Designing a nanobody against a DUF2000 domain-containing protein

How does a binder grip a helical surface where charged side chains, which favour water, lie beside hydrophobic ones, which favour burial? That is the problem posed by this site on a DUF2000 domain-containing protein from Bacillota, and the binder facing it is a 121-residue nanobody. All structures and outcomes here are computed, and none is measured in an experiment.

Target sequence: MKCIMIVDENLPTGIIANTTAALGISLASAVNGLIGKKLLDKDGRTHQGITNIPIPILTLSKEEIKVRYDELLEKQDEDIHVIGFSEIAQKSLNYDDYGVKLLGVSKSEINYLGLCLYGPKKKINKLTGNLKMLR

Starting nanobody: QVQLQESGGGLVQAGGSLRLSCAASGRTYLIYYSGWFRQAPGTEREFVAAISRKSGSTYYADSVKGRFTISIDKAKNTVYLQMNSLKPEDTAVYYCAAAVLNESDRWELYWGQGTQVTVSS

In silico complex, binder last:
């Protein structure tokens, strides 16, 4: 199993950071077992568990992110978890505001700041193997 | 299950007003969002307005902003669409919709049978 995130590298740094944080929270809820056990240091302090897998952050243009997300949702491959973070979500006052706005827009009107993909390594590598890392 | 029944449609002259009502019955506690859509002959069904049952947050199509107001009476499980400054282009069958989150965490839309609104020039 492999996880990757894709963002528009031209977004402000704070927006990229928030986007990946939001996607990470969604992923941890959608997939069990991604959080490692609590760990102990030399002084006997307990550290909370964090992600136990690598999460590479790759880049695509805004336009390519939309094409990829729309294609993945249409395909509905049950082996792949697809999570998108839209411009509408980013611009909404709260989650309820986001919900009513989404009801009023079609797929052609929605753009995405980032995506998270989780699934079998071979499938994820095939979808993302040629993408550049965020620097 | 949720059942929706629209009322209040009719014939009105341009510049006039109508108020549509949508009464919900059944498992109405499952409704998260309510809304109105419309369909004119030869066109696809289009979004008009939506409201959150929880917060009262609203969203409107650009073509109706400032003229139409959606509201909800939770006690009566009834959603309203106040339509002012009506234009011939507003002529359509208006459908009430309710969005329910099912046991599999998937959204389901429930629809009424529609009510005709006709705006004459």
């Amino acid at each position: 199993m492999k996880c990757i995130m894709i963002v528009d590298e031209n977004l402000p740094t704070g927006i990229i950071a928030n986007t990946t944080a939001a996607l990470g929270i969604s992923l941890a809820s959608a997939v069990n077992g991604l959080i490692g056990k609590k760990l102990l240091d030399k002084d006997g302090r307990t550290h909370q568990g964090i992600t136990n897998i690598p999460i590479p952050i790759l880049t695509l243009s805004k336009e390519e992110i939309k094409v990829r997300y729309d294609e993945l949702l249409e395909k509905q491959d049950e082996d792949i978890h697809v999570i998108g973070f839209s411009e509408i979500a980013q611009k909404s006052l709260n989650y309820d505001d986001y919900g009513v706005k989404l009801l009023g827009v079609s797929k052609s009107e929605i753009n995405y700041l980032g995506l998270c993909l989780y699934g079998p390594k071979k499938k994820i590598n095939k979808l993302t193997g040629n993408l550049k890392m965020l620097r | 299950q949720v059942q929706l029944q629209e009322s209040g449609g009719g014939l009105v002259q341009a510049g006039g007003s109508l108020r549509l009502s949508c009464a919900a019955s059944g498992r109405t506690y499952l409704i998260y969002y309510s809304g109105w859509f419309r369909q004119a002959p030869g066109t696809e069904r289009e979004f008009v307005a939506a409201i959150s049952r929880k917060s009262g947050s609203t969203y409107y199509a650009d073509s109706v902003k400032g003229r139409f107001t959606i509201s909800i009476d939770k006690a009566k499980n009834t959603v309203y669409l106040q339509m002012n400054s009506l234009k011939p282009e507003d002529t359509a069958v208006y459908y009430c919709a309710a969005a329910v989150l099912n046991e599999s965490d998937r959204w389901e839309l429930y629809w009424g049978q529609g009510t005709q609104v006709t705006v004459s020039s």

1. How does Ser52Leu/Thr58Ala alter the way the binder recognises the target? Both residues lie in CDR2, and their contacts are unknown because the starting design cannot be placed reliably on the target. Predicted recognition worsens, so the start remains the running best. The variant has no dependable placement either, leaving no contacts to explain the loss.

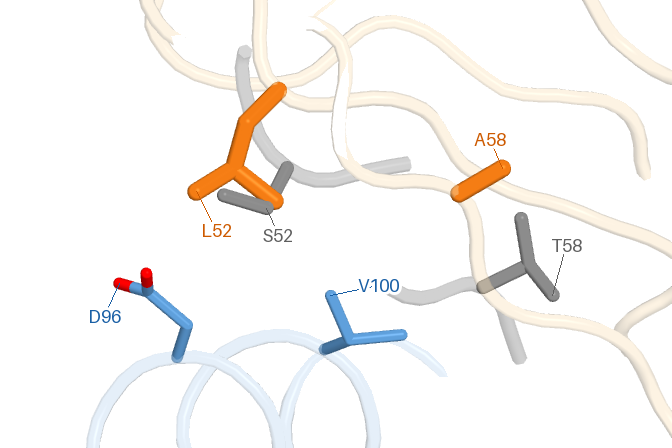
Ser52Leu/Thr58Ala, with old side chains in gray, new ones in orange, and target Asp96 and Val100 in blue. The close-ups each come from a single predicted structure, whose polar contacts are dashed; only those that persist from model to model count as bonds in the text.

2. Can Tyr33Phe, in CDR1, be regarded as beneficial for engaging the target? The tyrosine's partners are likewise unknown. Yes, the mutation is predicted to be beneficial, and it is carried forward. The binder now takes a defined position, with Phe33 against target Gly99, Val100 and Leu103. Only a hydroxyl has been removed, which suggests that this nonpolar patch welcomes the ring but makes burying a polar group costly.

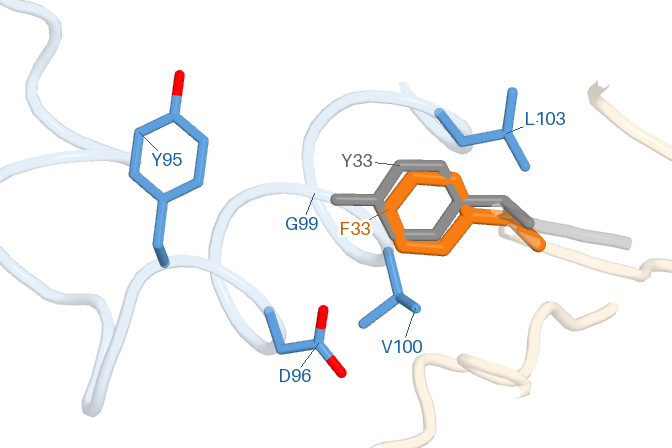
Tyr33Phe with target Tyr95, Asp96, Gly99, Val100 and Leu103.

3. What does Ser52Ala/Ser57Ile, in CDR2, do to binding? In the running best, Ser52 hydrogen-bonds to target Asp96, while Ser57 only grazes target Asp96, Asp97 and Val100. The pair enhances predicted binding, and both mutations are kept. Ala52 rests against Asp96, and Ile57 against both aspartates. Binder Ala50 also gains contact with target Val100, while binder Tyr59 leaves target Gly104. Fuller packing may outweigh the lost hydrogen bond, though neither mutation can be credited alone.

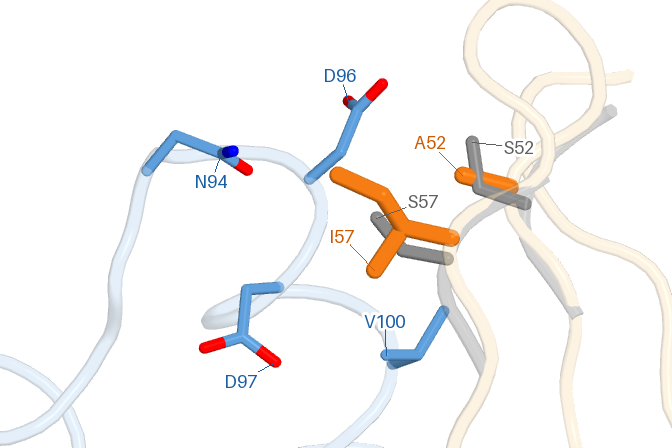
Ser52Ala/Ser57Ile with target Asn94, Asp96, Asp97 and Val100.

4. What verdict would you give Tyr29Glu? This CDR1 tyrosine makes no lasting contact with the target. The verdict is neutral: computed binding is about flat, and the running best keeps Tyr29. The glutamate finds no partner either, which is probably why exchanging an aromatic ring for a negative charge matters so little.

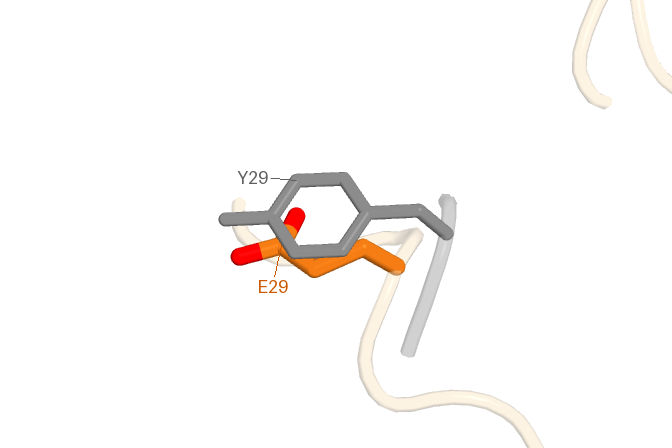
Tyr29Glu, with no target residue close enough to draw.

5. What is the likely effect of Ser34Ala/Asn102Gln/Glu103Pro? Binder Ser34 is in CDR1, the other two are in CDR3, and none touches the target consistently. The prediction is a gain in binding, and all three join the running best. The new residues also stay off the target, so contacts do not explain the gain. Proline might restrain its loop, or alanine might suit the fold better, but their effects are not separated.

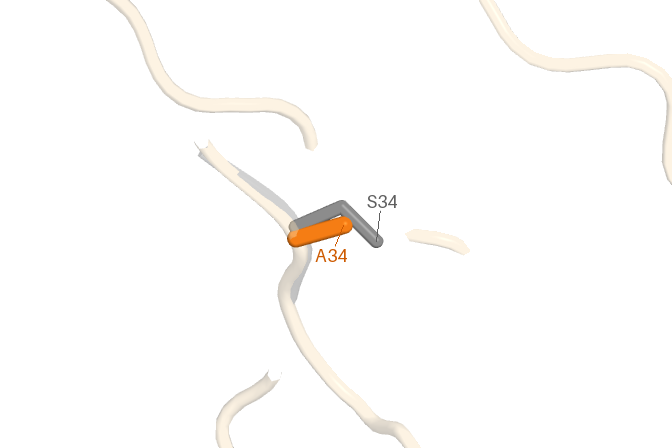
Ser34Ala, with no target residue near enough to show.

6. How does Tyr59Ile change recognition of the target? This CDR2 tyrosine lies against target Val100 and Lys101. Modelled recognition worsens greatly, and Tyr59 stays. Isoleucine touches the same two residues, so the loss is not one of missing partners. A broad, flat ring may cover the valine and the lysine's hydrocarbon stem in a way that a short, branched chain cannot.

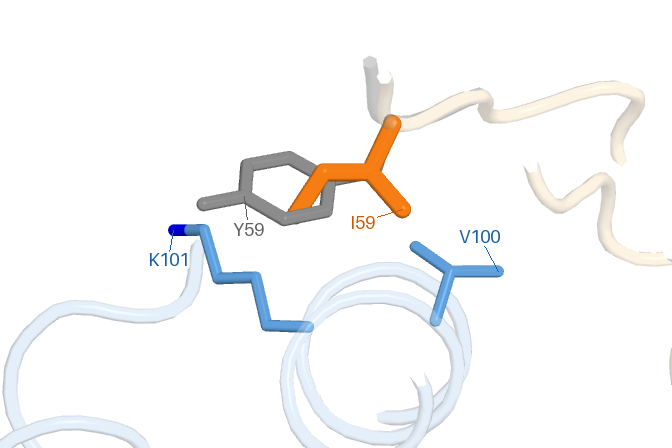
Tyr59Ile with target Val100 and Lys101.

7. Can Ala52His/Tyr59Gln, in CDR2, be counted as beneficial? Ala52 sits against target Asp96, and Tyr59 against target Val100 and Lys101. No, it is predicted to be strongly detrimental, and the running best stands. The variant cannot be positioned with confidence. Histidine may crowd a spot that suits alanine, and glutamine gives up the aromatic surface; either or both could be responsible.

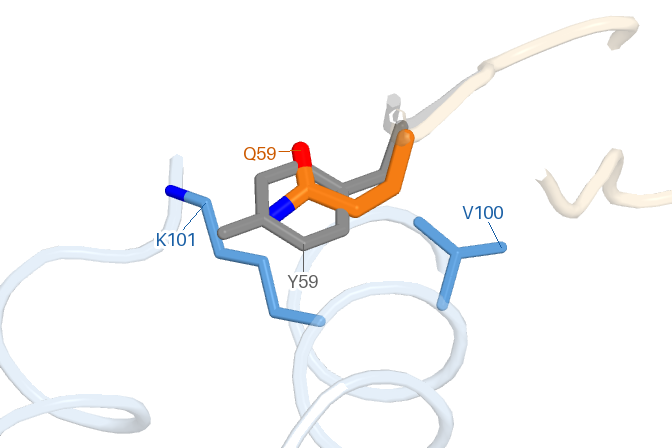
Tyr59Gln with target Val100 and Lys101.

8. What happens to binding with Phe33Val/Ala50Trp/Tyr59Leu? Phe33 in CDR1 covers target Gly99, Val100 and Leu103, while in CDR2 Ala50 meets Val100 and Tyr59 meets Val100 and Lys101. Predicted binding is severely impaired, and none of the mutations is kept. No reliable binding arrangement remains. All three positions surround target Val100, so shrinking two side chains and greatly enlarging the third plausibly spoils the fit around it.

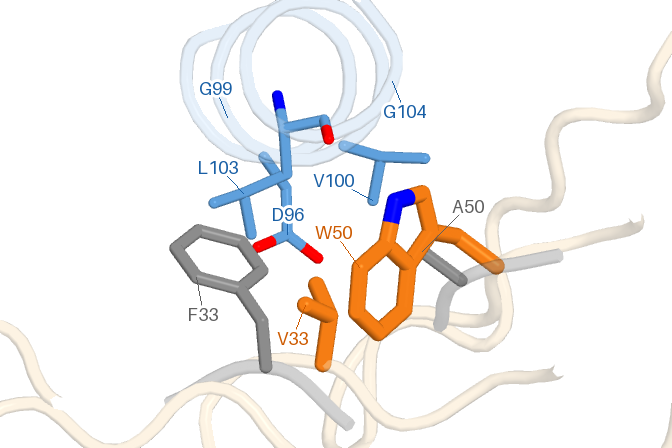
Phe33Val/Ala50Trp with target Asp96, Gly99, Val100, Leu103 and Gly104.

9. What verdict does Ile57Leu earn? The CDR2 isoleucine spans target Asp96 and Asp97. The verdict is unfavourable: computed binding goes down, and Ile57 is retained. Leucine keeps the contact with Asp97 but loses Asp96. Since the two side chains are isomers, shape is the likely cause, with isoleucine's branch near the backbone better placed to reach Asp96.

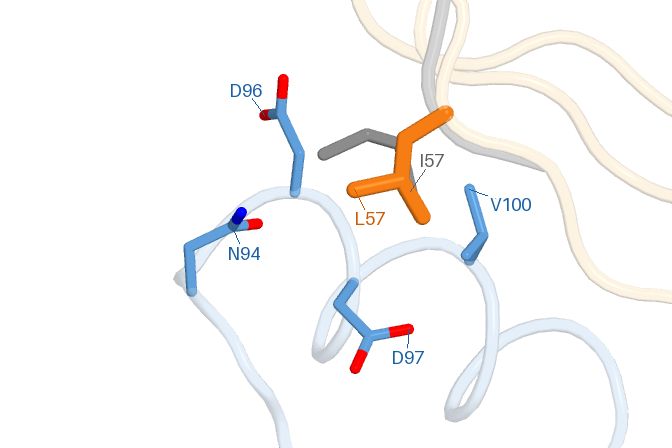
Ile57Leu with target Asn94, Asp96, Asp97 and Val100.

10. What effect should be expected from Phe33Leu? The CDR1 ring contacts target Gly99, Val100 and Leu103. No real change in binding is predicted, and the running best keeps Phe33. Leucine holds Gly99 and Leu103 but loses Val100, while binder Tyr32 now leans against target Asp96 and hydrogen-bonds to it. That gain may offset the loss, and aromaticity at position 33 appears dispensable.

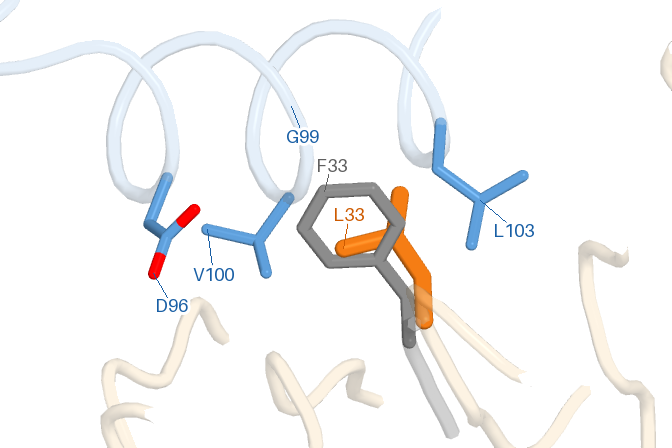
Phe33Leu with target Asp96, Gly99, Val100 and Leu103.

11. How does Ala50Pro affect recognition? This small CDR2 residue touches target Val100. Predicted recognition worsens, so Ala50 remains. Proline reaches both Val100 and target Leu103, but the binder's framework residue Phe47 loses its own contact with Leu103. The new contact may be worth less than the one it replaces, and proline could also strain the backbone.

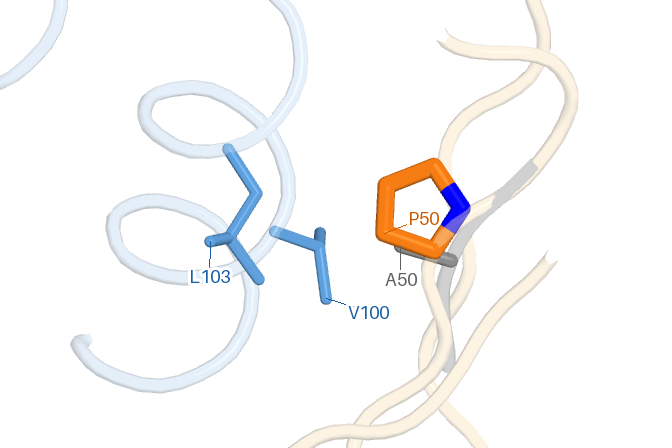
Ala50Pro with target Val100 and Leu103.

12. Is Phe33Asn/Ser55Ala/Tyr59Asn beneficial for engagement? Phe33 lies over target Gly99, Val100 and Leu103, Ser55 in CDR2 hydrogen-bonds to target Asp96, and Tyr59 meets target Val100 and Lys101. No, it is computed to be highly detrimental, and it is not carried forward. The variant's position on the target is uncertain. Trading two rings for small amides while removing a hydrogen-bonding hydroxyl probably strips away much of the interface, though each mutation's share is unknown.

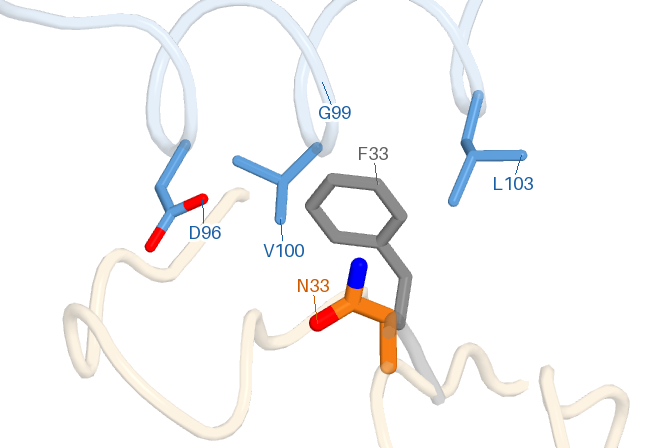
Phe33Asn, laid onto the earlier design's pose, with target Asp96, Gly99, Val100 and Leu103.

13. What does Phe33Lys/Ser55Lys/Tyr59Trp do to binding? Again the two rings flank target Val100, and the serine bonds to target Asp96. The combination sharply impairs predicted binding, leaving the running best as it is. No trustworthy contacts can be assigned. Lysines might be attracted to the target's aspartates, but Lys33 would bring a charge to a nonpolar patch, and the larger residues at binder positions 55 and 59 may not fit.

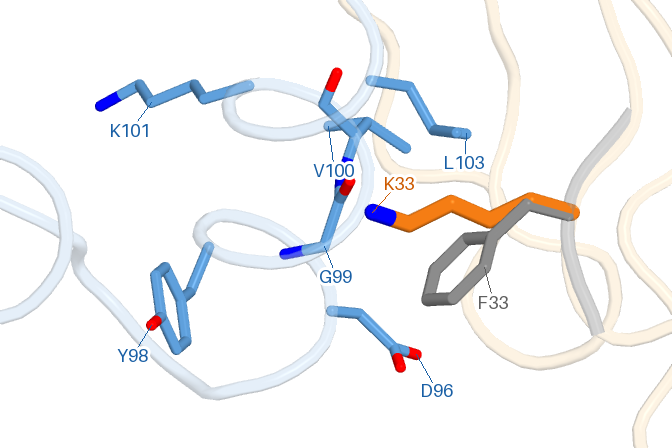
Phe33Lys, laid onto the earlier design's pose, with target Asp96, Tyr98, Gly99, Val100, Lys101 and Leu103.

14. What is the verdict on Trp107Leu? This CDR3 tryptophan has no persistent contact with the target. The verdict is favourable: predicted binding goes up, and Leu107 enters the running best. Leucine makes no steady contact either, so the interface offers no explanation. An indirect effect on the shape of CDR3 is possible.

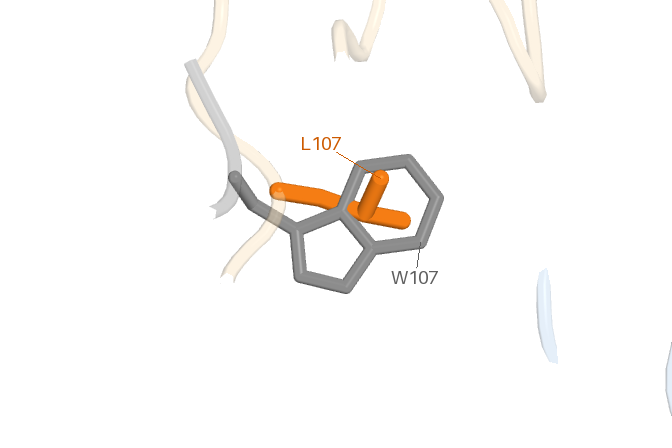
Trp107Leu, with no target residue close enough to appear.

15. What is Ala50Leu likely to do? In CDR2, the alanine's methyl group sits against target Val100. A loss of binding is predicted, and Ala50 is kept. Leucine touches target Val100 and Leu103, and binder Leu109 also reaches Leu103, but binder Phe33 and Phe47 both lose contact with it. As with proline, a larger residue here seems to displace more useful packing by its neighbours.

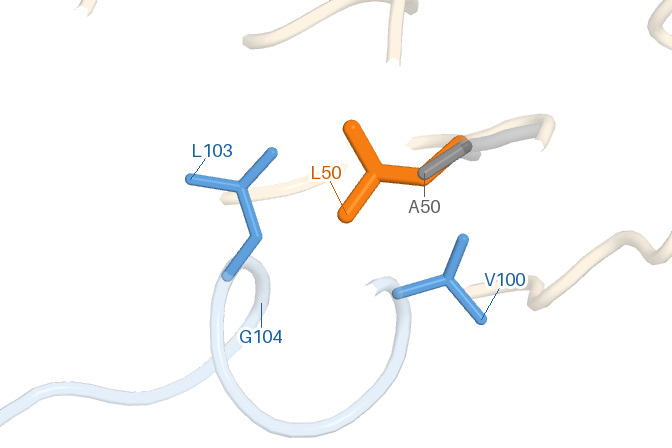
Ala50Leu with target Val100, Leu103 and Gly104.

The best design overall comes from trial 14 and carries Tyr33Phe/Ser34Ala/Ser52Ala/Ser57Ile/Asn102Gln/Glu103Pro/Trp107Leu. It is predicted to bind far better than the start, with moderate confidence in the modelled interface.

Final sequence: QVQLQESGGGLVQAGGSLRLSCAASGRTYLIYFAGWFRQAPGTEREFVAAIARKSGITYYADSVKGRFTISIDKAKNTVYLQMNSLKPEDTAVYYCAAAVLQPSDRLELYWGQGTQVTVSS

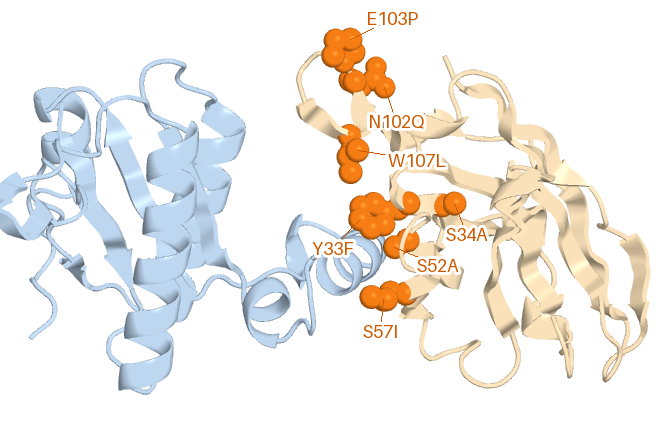
The whole final complex, with the target in pale blue, the binder in pale orange, and side chains that differ from the start as orange spheres.

What, then, does this target want from a binder? The predictions favour hydrophobic cover for the helix around target Val100 and Leu103. Binder Phe33 lies over both, along with target Gly99 and, in the final model, Asp96; leucine serves about as well there, and tyrosine less well. Binder Tyr59 covers target Val100 and Lys101, and every variant replacing it fares far worse, although only isoleucine is tested alone. Binder Phe47, never mutated, covers target Leu103 and Gly104, and a small Ala50 appears to leave it room.

Beside the target's aspartates, the predictions favour binder Ala52 together with Ile57, while binder Ser55 supplies a hydrogen bond to Asp96 whose separate worth is untested. Away from the contacts, they favour Leu107 and the Ala34/Gln102/Pro103 combination. They argue against proline or leucine at binder position 50, leucine at 57 and the loss of tyrosine at 59. More tentatively, since the evidence comes from combined mutations, they also argue against bulk at 52 and small or charged side chains at 33.